# Varying an antibody Fv against nitrogen regulatory protein P-II

The target is nitrogen regulatory protein P-II from Methanomicrobiales: MKKVEAFVRVEKINDVRNAMKAMGHGSMINYDIWYRGTSREINQYNIESLYDFMPKVKVEMVVEDEHVEEIINILCESAFTGNTGDGKIFIIPVEEAIRIQTRENGDMIL

The starting Fv, numbered sequentially along each chain: VH: QVQLVQSGAEVKKPGSSVKVSCKASGGTINIYSAHWVRQAPGQGLEWIGRILPNAGITNYNQKFKGRATITADKSTSTAYMELSSLRSEDTAVYYCARVAFKPFPLLSYWGQGTLVTVSS VL: QIQLTQSPSSLSASVGDRVTITCSASSSRSDAYWYQQKPGKAPKAWIYYTDKLASGVPSRFSGSGSGTDYTLTISSLQPEDFATYYCQQTQYSLLTFGGGTKVEIK

This is the structural model for those sequences.
């Protein structure tokens, strides 16, 4: 199983949510963040302060390995604008998942 | 290798509809967008719209909104484009094309084209 | 929806000539995409991300540009390069093609 972390544009979060819902991938965490990009991204926006941050939404999901390719593609396609600042995705291996109520573990709890 | 095979040529009367199919083979193509592009005789390429098959999400060129309907059947890896209220100006070769994961959104794979002739 | 103006609409050139094709967008874009089409054939992906060559594209092709203006250049035209070239832009999930540039034998 993998954890998928994506940083997407605020205006694209509803498109991401709707895409995940339509496929039956409904379990996800998202929250607002402040993001400072690479030096190239900062220069392109003509930002006057090196400490200026832009709003993004972080999306987190833990998924079975067999679904990772599909989830990455949905995130990319639904969050896409074609402009610099569309965001990034990180894929993180997950050692274990545990349901608190039952203490059951592994892919079955997803 | 990804291959896209389209349905055969069609002759239609004005006011009717046409539905062109595009079957994909090779790889996990259902998770990538399918696009429809047409080319009238002697003219350039014109984007009609796209579908993301697994999410069922569509986007259309404003010109075709209300007349074009793009669908997909994931079990057969087949995309469809239906164009209603046909006119003689709709006579064109209709292409399906698909993106890969990367480079995106480059139309990396193209079908052979389907000639639709609308004769009055 | 973005508008693309591709120039020239056609040109005649000799083998060995340097050819430049331009694509101008109605608003600023981050990248451009290019396709080659020969008569009776489907288009082929040619250049992506402004300056990256698709697989199998000869190194005599190059792309450049930024903002609203993008170019495709052929440094030394070859017989197999006579074709129509289309630029493409994207705005969110919408695609737009340029009108095409037909490159013909002089």
């Amino acid at each position: 199983m993998k954890k998928v972390e994506a940083f997407v544009r605020v205006e694209k979060i509803n498109d991401v949510r709707n895409a995940m819902k339509a496929m039956g991938h409904g379990s996800m965490i998202n929250y607002d963040i402040w993001y400072r990009g690479t030096s190239r991204e900062i220069n392109q926006y003509n930002i006057e302060s090196l400490y200026d941050f832009m709003p993004k939404v972080k999306v987190e999901m833990v998924v079975e390995d067999e679904h990772v390719e599909e989830i990455i593609n949905i995130l990319c396609e639904s969050a896409f604008t074609g402009n610099t600042g569309d965001g990034k995705i990180f894929i993180i291996p997950v050692e274990e998942a545990i349901r608190i109520q039952t203490r059951e573990n592994g892919d079955m709890i997803l | 290798q990804v291959q896209l095979v389209q349905s055969g040529a069609e002759v239609k009367k004005p006011g009717s509809s046409v539905k062109v199919s595009c079957k994909a083979s090779g790889g996990t193509i259902n998770i990538y967008s399918a696009h429809w592009v047409r080319q009238a005789p002697g003219q350039g390429l014109e984007w009609i719209g796209r579908i993301l098959p697994n999410a069922g999400i569509t986007n259309y060129n404003q010109k075709f909104k209300g007349r074009a309907t793009i669908t997909a059947d994931k079990s057969t890896s087949t995309a469809y484009m239906e164009l209603s209220s046909l006119r003689s100006e709709d006579t064109a070769v209709y292409y399906c094309a698909r993106v890969a994961f990367k480079p995106f959104p480059l139309l990396s794979y193209w079908g052979q084209g389907t000639l639709v002739t609308v004769s009055s | 929806q973005i508008q693309l103006t591709q120039s020239p609409s056609s040109l005649s050139a000799s083998v060995g000539d340097r050819v430049t094709i331009t694509c101008s967008a109605s608003s600023s874009r981050s990248d451009a995409y290019w396709y080659q089409q020969k008569p009776g054939k489907a288009p082929k992906a040619w250049i992506y991300y402004t300056d990256k060559l698709a697989s199998g594209v000869p190194s005599r092709f190059s792309g450049s540009g930024s903002g609203t203006d993008y170019t495709l250049t052929i440094s030394s035209l070859q017989p197999e390069d006579f074709a129509t070239y289309y630029c493409q832009q994207t705005q969110y999930s919408l695609l737009t093609f340029g009108g095409g540039t037909k490159v013909e034998i002089k």

All structures and binding outcomes here come from computed models of the complex, not from measurements.

## Round 1: heavy-chain Asn54Asp and light-chain Thr90Leu

The starting Fv is the first template. Its heavy-chain Asn54 touches target Met23 and hydrogen-bonds to Glu70, while light-chain Thr90 rests on target Phe80. With aspartate and leucine in their respective places, the design ranks worse. It has no reliable pose, and neither replacement can be blamed alone.

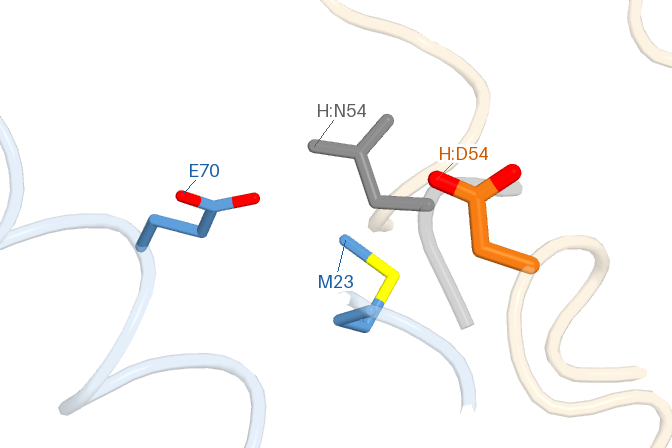
Heavy-chain Asn54Asp near target Met23 and Glu70, with the old side chain gray, the new one orange and target residues blue. In every panel, a dashed line is a polar contact in that particular model; the text goes by what most predictions agree on, which may be fewer bonds.

## Round 2: light-chain Tyr92Asn

Light-chain Tyr92 lies against target Lys12 and Thr81, pairing backbones with the latter. Asparagine improves predicted binding and enters the template. It keeps the backbone bond and hydrogen-bonds to Lys12, while light-chain Ser30 gains bonds to target Asn83 and Thr84. A compact polar residue may let the target loop settle closer.

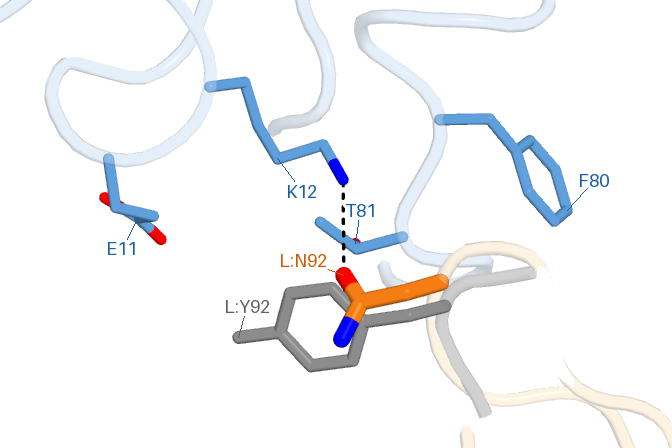
Light-chain Tyr92Asn with target Glu11, Lys12, Phe80 and Thr81.

## Round 3: heavy-chain Ser33His

Heavy-chain Ser33 hydrogen-bonds to target Glu77 through both backbone and side chain. The histidine variant ranks far worse than the template. The model cannot place it with confidence, but a ring may be too large for the space the hydroxyl occupies.

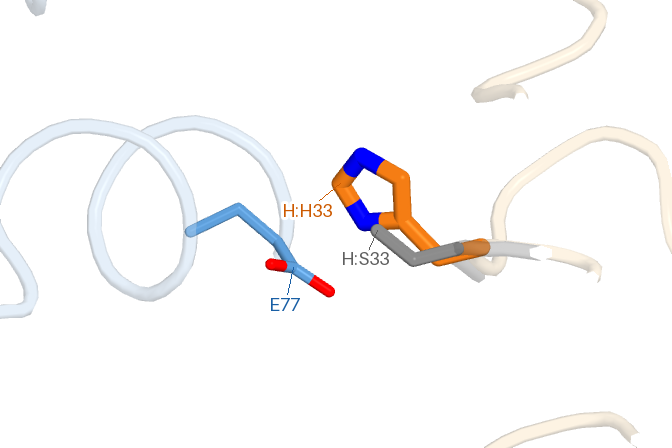
Heavy-chain Ser33His beside target Glu77.

## Round 4: heavy-chain Pro105Ser

Heavy-chain Pro105 sits against target Phe80. Replacing it with serine is predicted to be very damaging. No dependable pose emerges, though proline plausibly supplies both loop rigidity and a nonpolar surface for the aromatic ring.

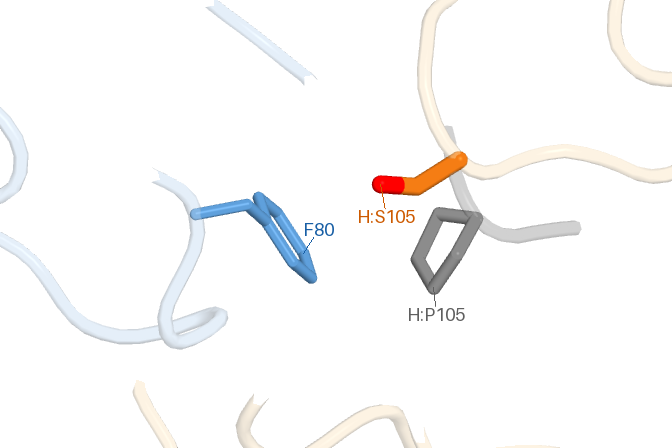
Heavy-chain Pro105Ser beside target Phe80.

## Round 5: heavy-chain Ser33Tyr

Tyrosine now replaces the serine that bonds to target Glu77. The modelled interaction gets weaker. The ring touches Glu77 without hydrogen-bonding, heavy-chain Leu52 loses its contact there, and light-chain backbone bonds to target Thr81 and Asn83 disappear. Bulk here seems to shift the wider interface.

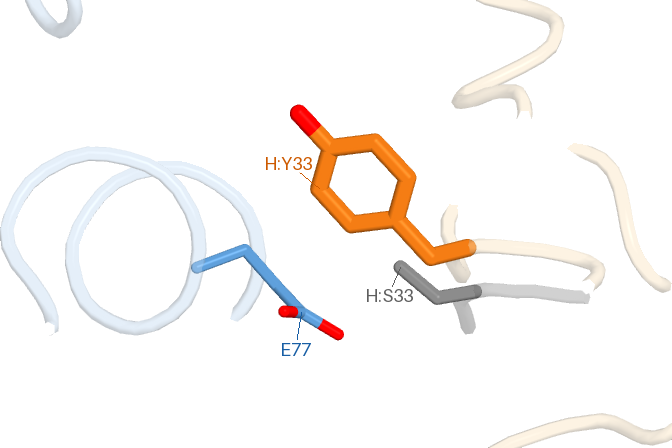
Heavy-chain Ser33Tyr beside target Glu77.

## Round 6: heavy-chain Ile31Tyr

Heavy-chain Ile31 contacts target Glu69 and Glu70, and its backbone bonds to Asn73. With tyrosine, predicted binding is reduced. The old contacts survive, the ring reaches target Ile74, and heavy-chain Ala55 meets target Ala19 and Ile74, so the contacts do not explain the loss.

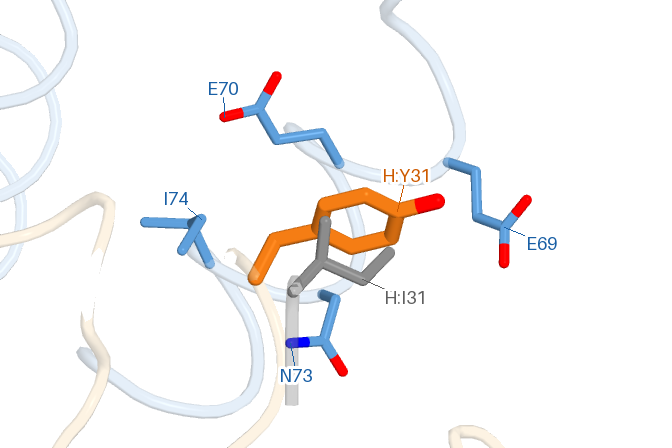
Heavy-chain Ile31Tyr with target Glu69, Glu70, Asn73 and Ile74.

## Round 7: heavy-chain Ser33Tyr and Ala55Val

Ser33Tyr returns at the contact with target Glu77, now with valine replacing heavy-chain Ala55, which only grazes target Ala19, Ala22, Met23 and Ile74. By the model, this variant is far less likely to bind, and its pose is uncertain. Tyrosine is already unfavorable alone, and valine evidently offers no rescue.

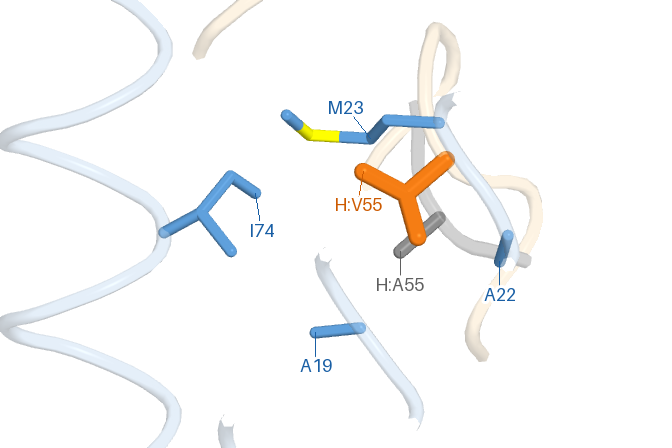
Heavy-chain Ala55Val with target Ala19, Ala22, Met23 and Ile74.

## Round 8: heavy-chain Val99Asn

Heavy-chain Val99 makes only marginal contact with target Glu77. Asparagine ranks worse, so valine stays. The new amide hydrogen-bonds to Glu77, and heavy-chain Ala55 gains contact with target Ala19. These gains leave the result unexplained, although burying a polar group may cost more than its bond repays.

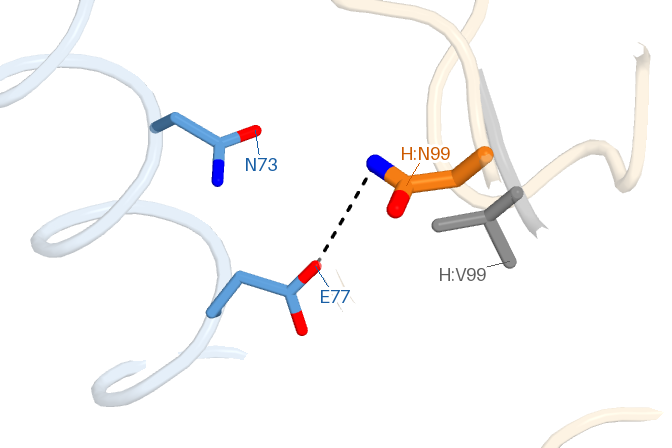
Heavy-chain Val99Asn with target Asn73 and Glu77.

## Round 9: heavy-chain Ser33Lys

Lysine puts a positive charge where heavy-chain Ser33 bonds to the negative target Glu77. Predicted binding is sharply reduced, with no trustworthy pose to inspect. As with histidine and tyrosine, size is the likely problem, and opposite charge does not appear to compensate.

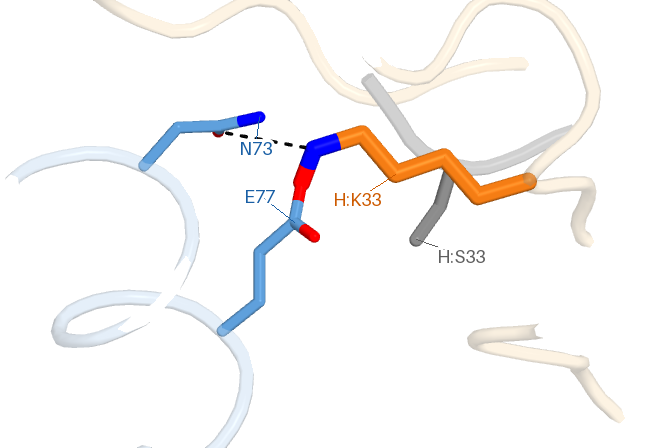
Heavy-chain Ser33Lys with target Asn73 and Glu77.

## Round 10: light-chain Arg29Asp

In the template, light-chain Arg29 hydrogen-bonds to the backbone of target Thr81. Aspartate is predicted to be advantageous and is carried forward. It lies against target Asn83, hydrogen-bonds to it and pairs backbones with Thr84, suggesting that a short polar residue fits this loop better.

The heavy chain adjusts too: its Arg50 gains a bond to the backbone of target Glu77, and its Phe101 meets target Glu69 as its Ile31 and Tyr32 let go. Light-chain Ser30 loses its backbone bond to target Asn83.

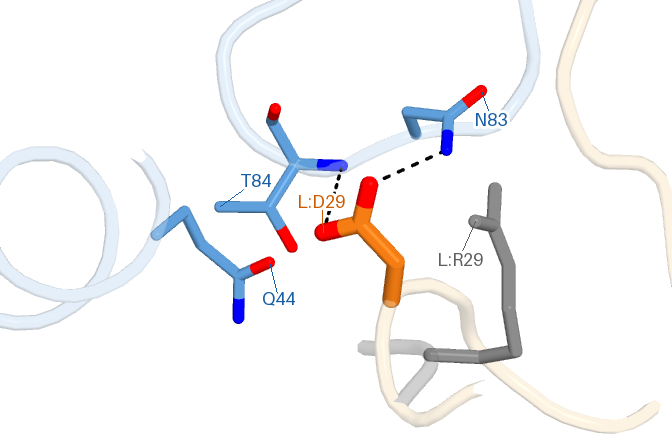
Light-chain Arg29Asp with target Gln44, Asn83 and Thr84, the old binder overlaid on the new pose.

## Round 11: heavy-chain Ser33His

Histidine is tried again on the updated template, where heavy-chain Ser33 still bonds to target Glu77. The design ranks worse. Histidine makes a side-chain bond to Glu77, but the backbone bond vanishes, and heavy-chain Arg50 loses its salt bridge and hydrogen bond to that glutamate. The ring probably crowds this polar network.

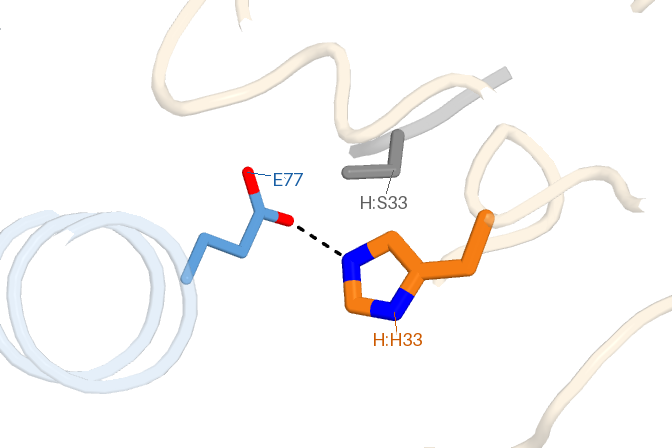
Heavy-chain Ser33His next to target Glu77.

## Round 12: light-chain Asp29Leu

Light-chain Asp29, bonded to target Asn83 and Thr84, becomes the similarly shaped but nonpolar leucine. The modelled interaction gets much weaker. Leucine finds no lasting contact, and the heavy chain loses contacts with target Glu69, Cys76 and Glu77, although light-chain Gln91 gains a bond to Asn83. Hydrogen bonding from position 29 may help orient the whole Fv.

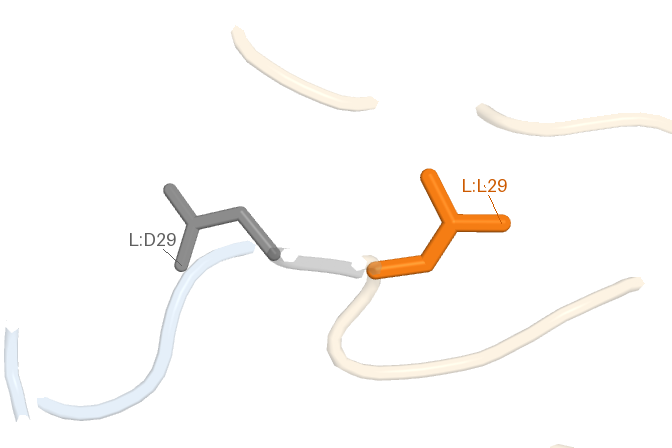
Light-chain Asp29Leu, the old binder overlaid on the new pose, with no target residue near enough to draw.

## Round 13: heavy-chain Asn54Val and Phe101Pro

Heavy-chain Asn54 now only brushes target Ala19, Ala22, Met23 and Ile74, while heavy-chain Phe101 contacts target Glu69, Ile72 and Asn73. Together, valine and proline rank better, and both join the template.

Val54 nestles against target Ala22 and Met23, whereas Pro101 scarcely reaches Asn73. Heavy-chain Ile31 and Leu52 gain contacts with target Met23 and Ser78, respectively. Valine may suit the nonpolar patch and proline may stiffen its loop, but their contributions cannot be separated.

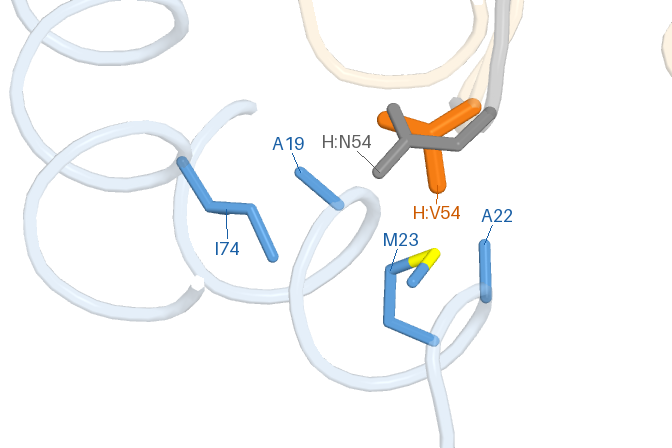
Heavy-chain Asn54Val with target Ala19, Ala22, Met23 and Ile74.

## Round 14: heavy-chain Phe104Met

Heavy-chain Phe104 spans target Cys76, Glu77 and Phe80. Methionine reduces predicted binding. Only the Glu77 contact remains, suggesting that a flexible nonpolar chain covers this surface less well than a broad ring.

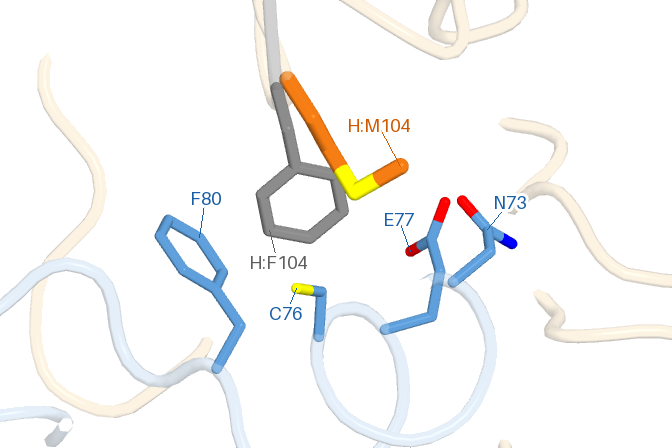
Heavy-chain Phe104Met with target Asn73, Cys76, Glu77 and Phe80.

## Round 15: heavy-chain Val54Asp

Heavy-chain Val54 rests on target Ala22 and Met23. Aspartate is predicted to be severely damaging. It retains only Met23, and heavy-chain Leu52 parts from target Ser78. A charge is probably costly against this nonpolar patch, which may also bear on round 1.

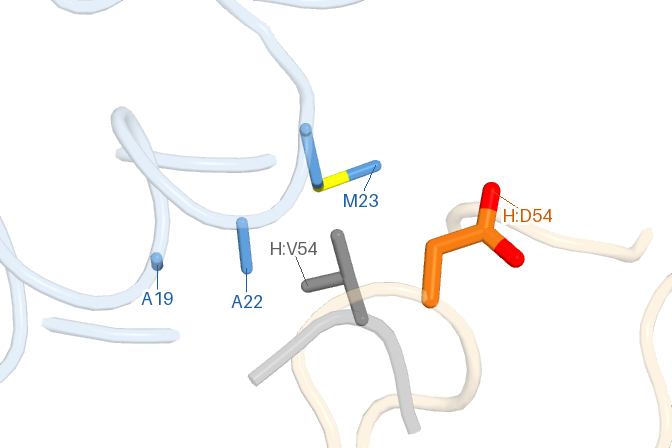
Heavy-chain Val54Asp with target Ala19, Ala22 and Met23.

## Round 16: heavy-chain Phe104Asn

Asparagine replaces the heavy-chain ring that covers target Cys76, Glu77 and Phe80. The model rates this variant less likely to bind, and phenylalanine stays. Asn104 makes no persistent target contact, though heavy-chain Ile57 picks up target Ser78. As with methionine, losing the broad aromatic surface is the likely cost.

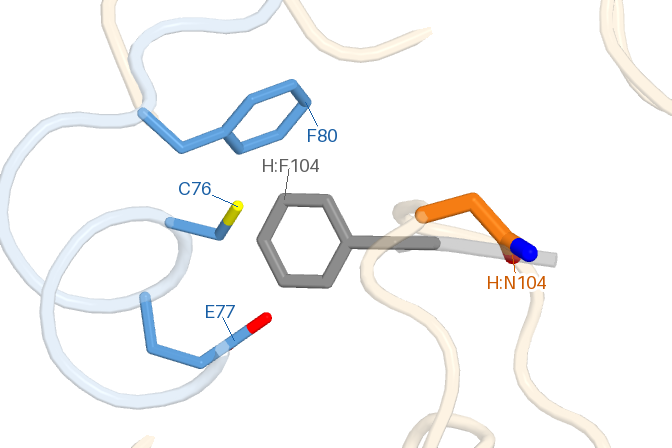
Heavy-chain Phe104Asn with target Cys76, Glu77 and Phe80.

## The best design

The round 13 design is best overall and ranks far better than the start, with a moderately confident predicted interface. It carries light-chain Arg29Asp and Tyr92Asn with heavy-chain Asn54Val and Phe101Pro.

Its sequence: VH: QVQLVQSGAEVKKPGSSVKVSCKASGGTINIYSAHWVRQAPGQGLEWIGRILPVAGITNYNQKFKGRATITADKSTSTAYMELSSLRSEDTAVYYCARVAPKPFPLLSYWGQGTLVTVSS VL: QIQLTQSPSSLSASVGDRVTITCSASSSDSDAYWYQQKPGKAPKAWIYYTDKLASGVPSRFSGSGSGTDYTLTISSLQPEDFATYYCQQTQNSLLTFGGGTKVEIK

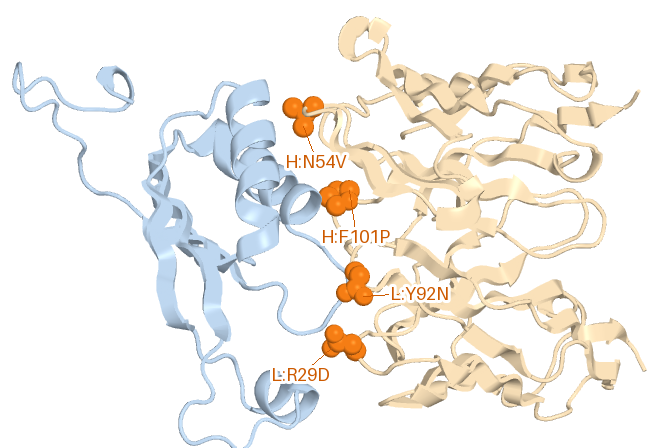
The final complex, target pale blue and binder pale orange, with side chains that differ from the start as orange spheres.

## What this target wants from a binder

The predictions favor a close-fitting polar network around target Glu77, with a small serine at heavy-chain 33 and a salt bridge from heavy-chain Arg50. Beside it, they favor the rings of heavy-chain Phe104 and Pro105 against target Phe80. Target Ala22 and Met23 appear to suit a compact nonpolar residue at heavy-chain 54, although valine is tested only alongside Pro101. Along the target loop from Thr81 to Thr84, short hydrogen-bonding residues at light-chain 29 and 92 fare best.

The predictions disfavor larger side chains at heavy-chain 33, tyrosine at 31, negative charge at 54, asparagine at 99 and loss of the rings at 104 and 105, as well as leucine at light-chain 29. Added contacts alone do not ensure better predicted binding.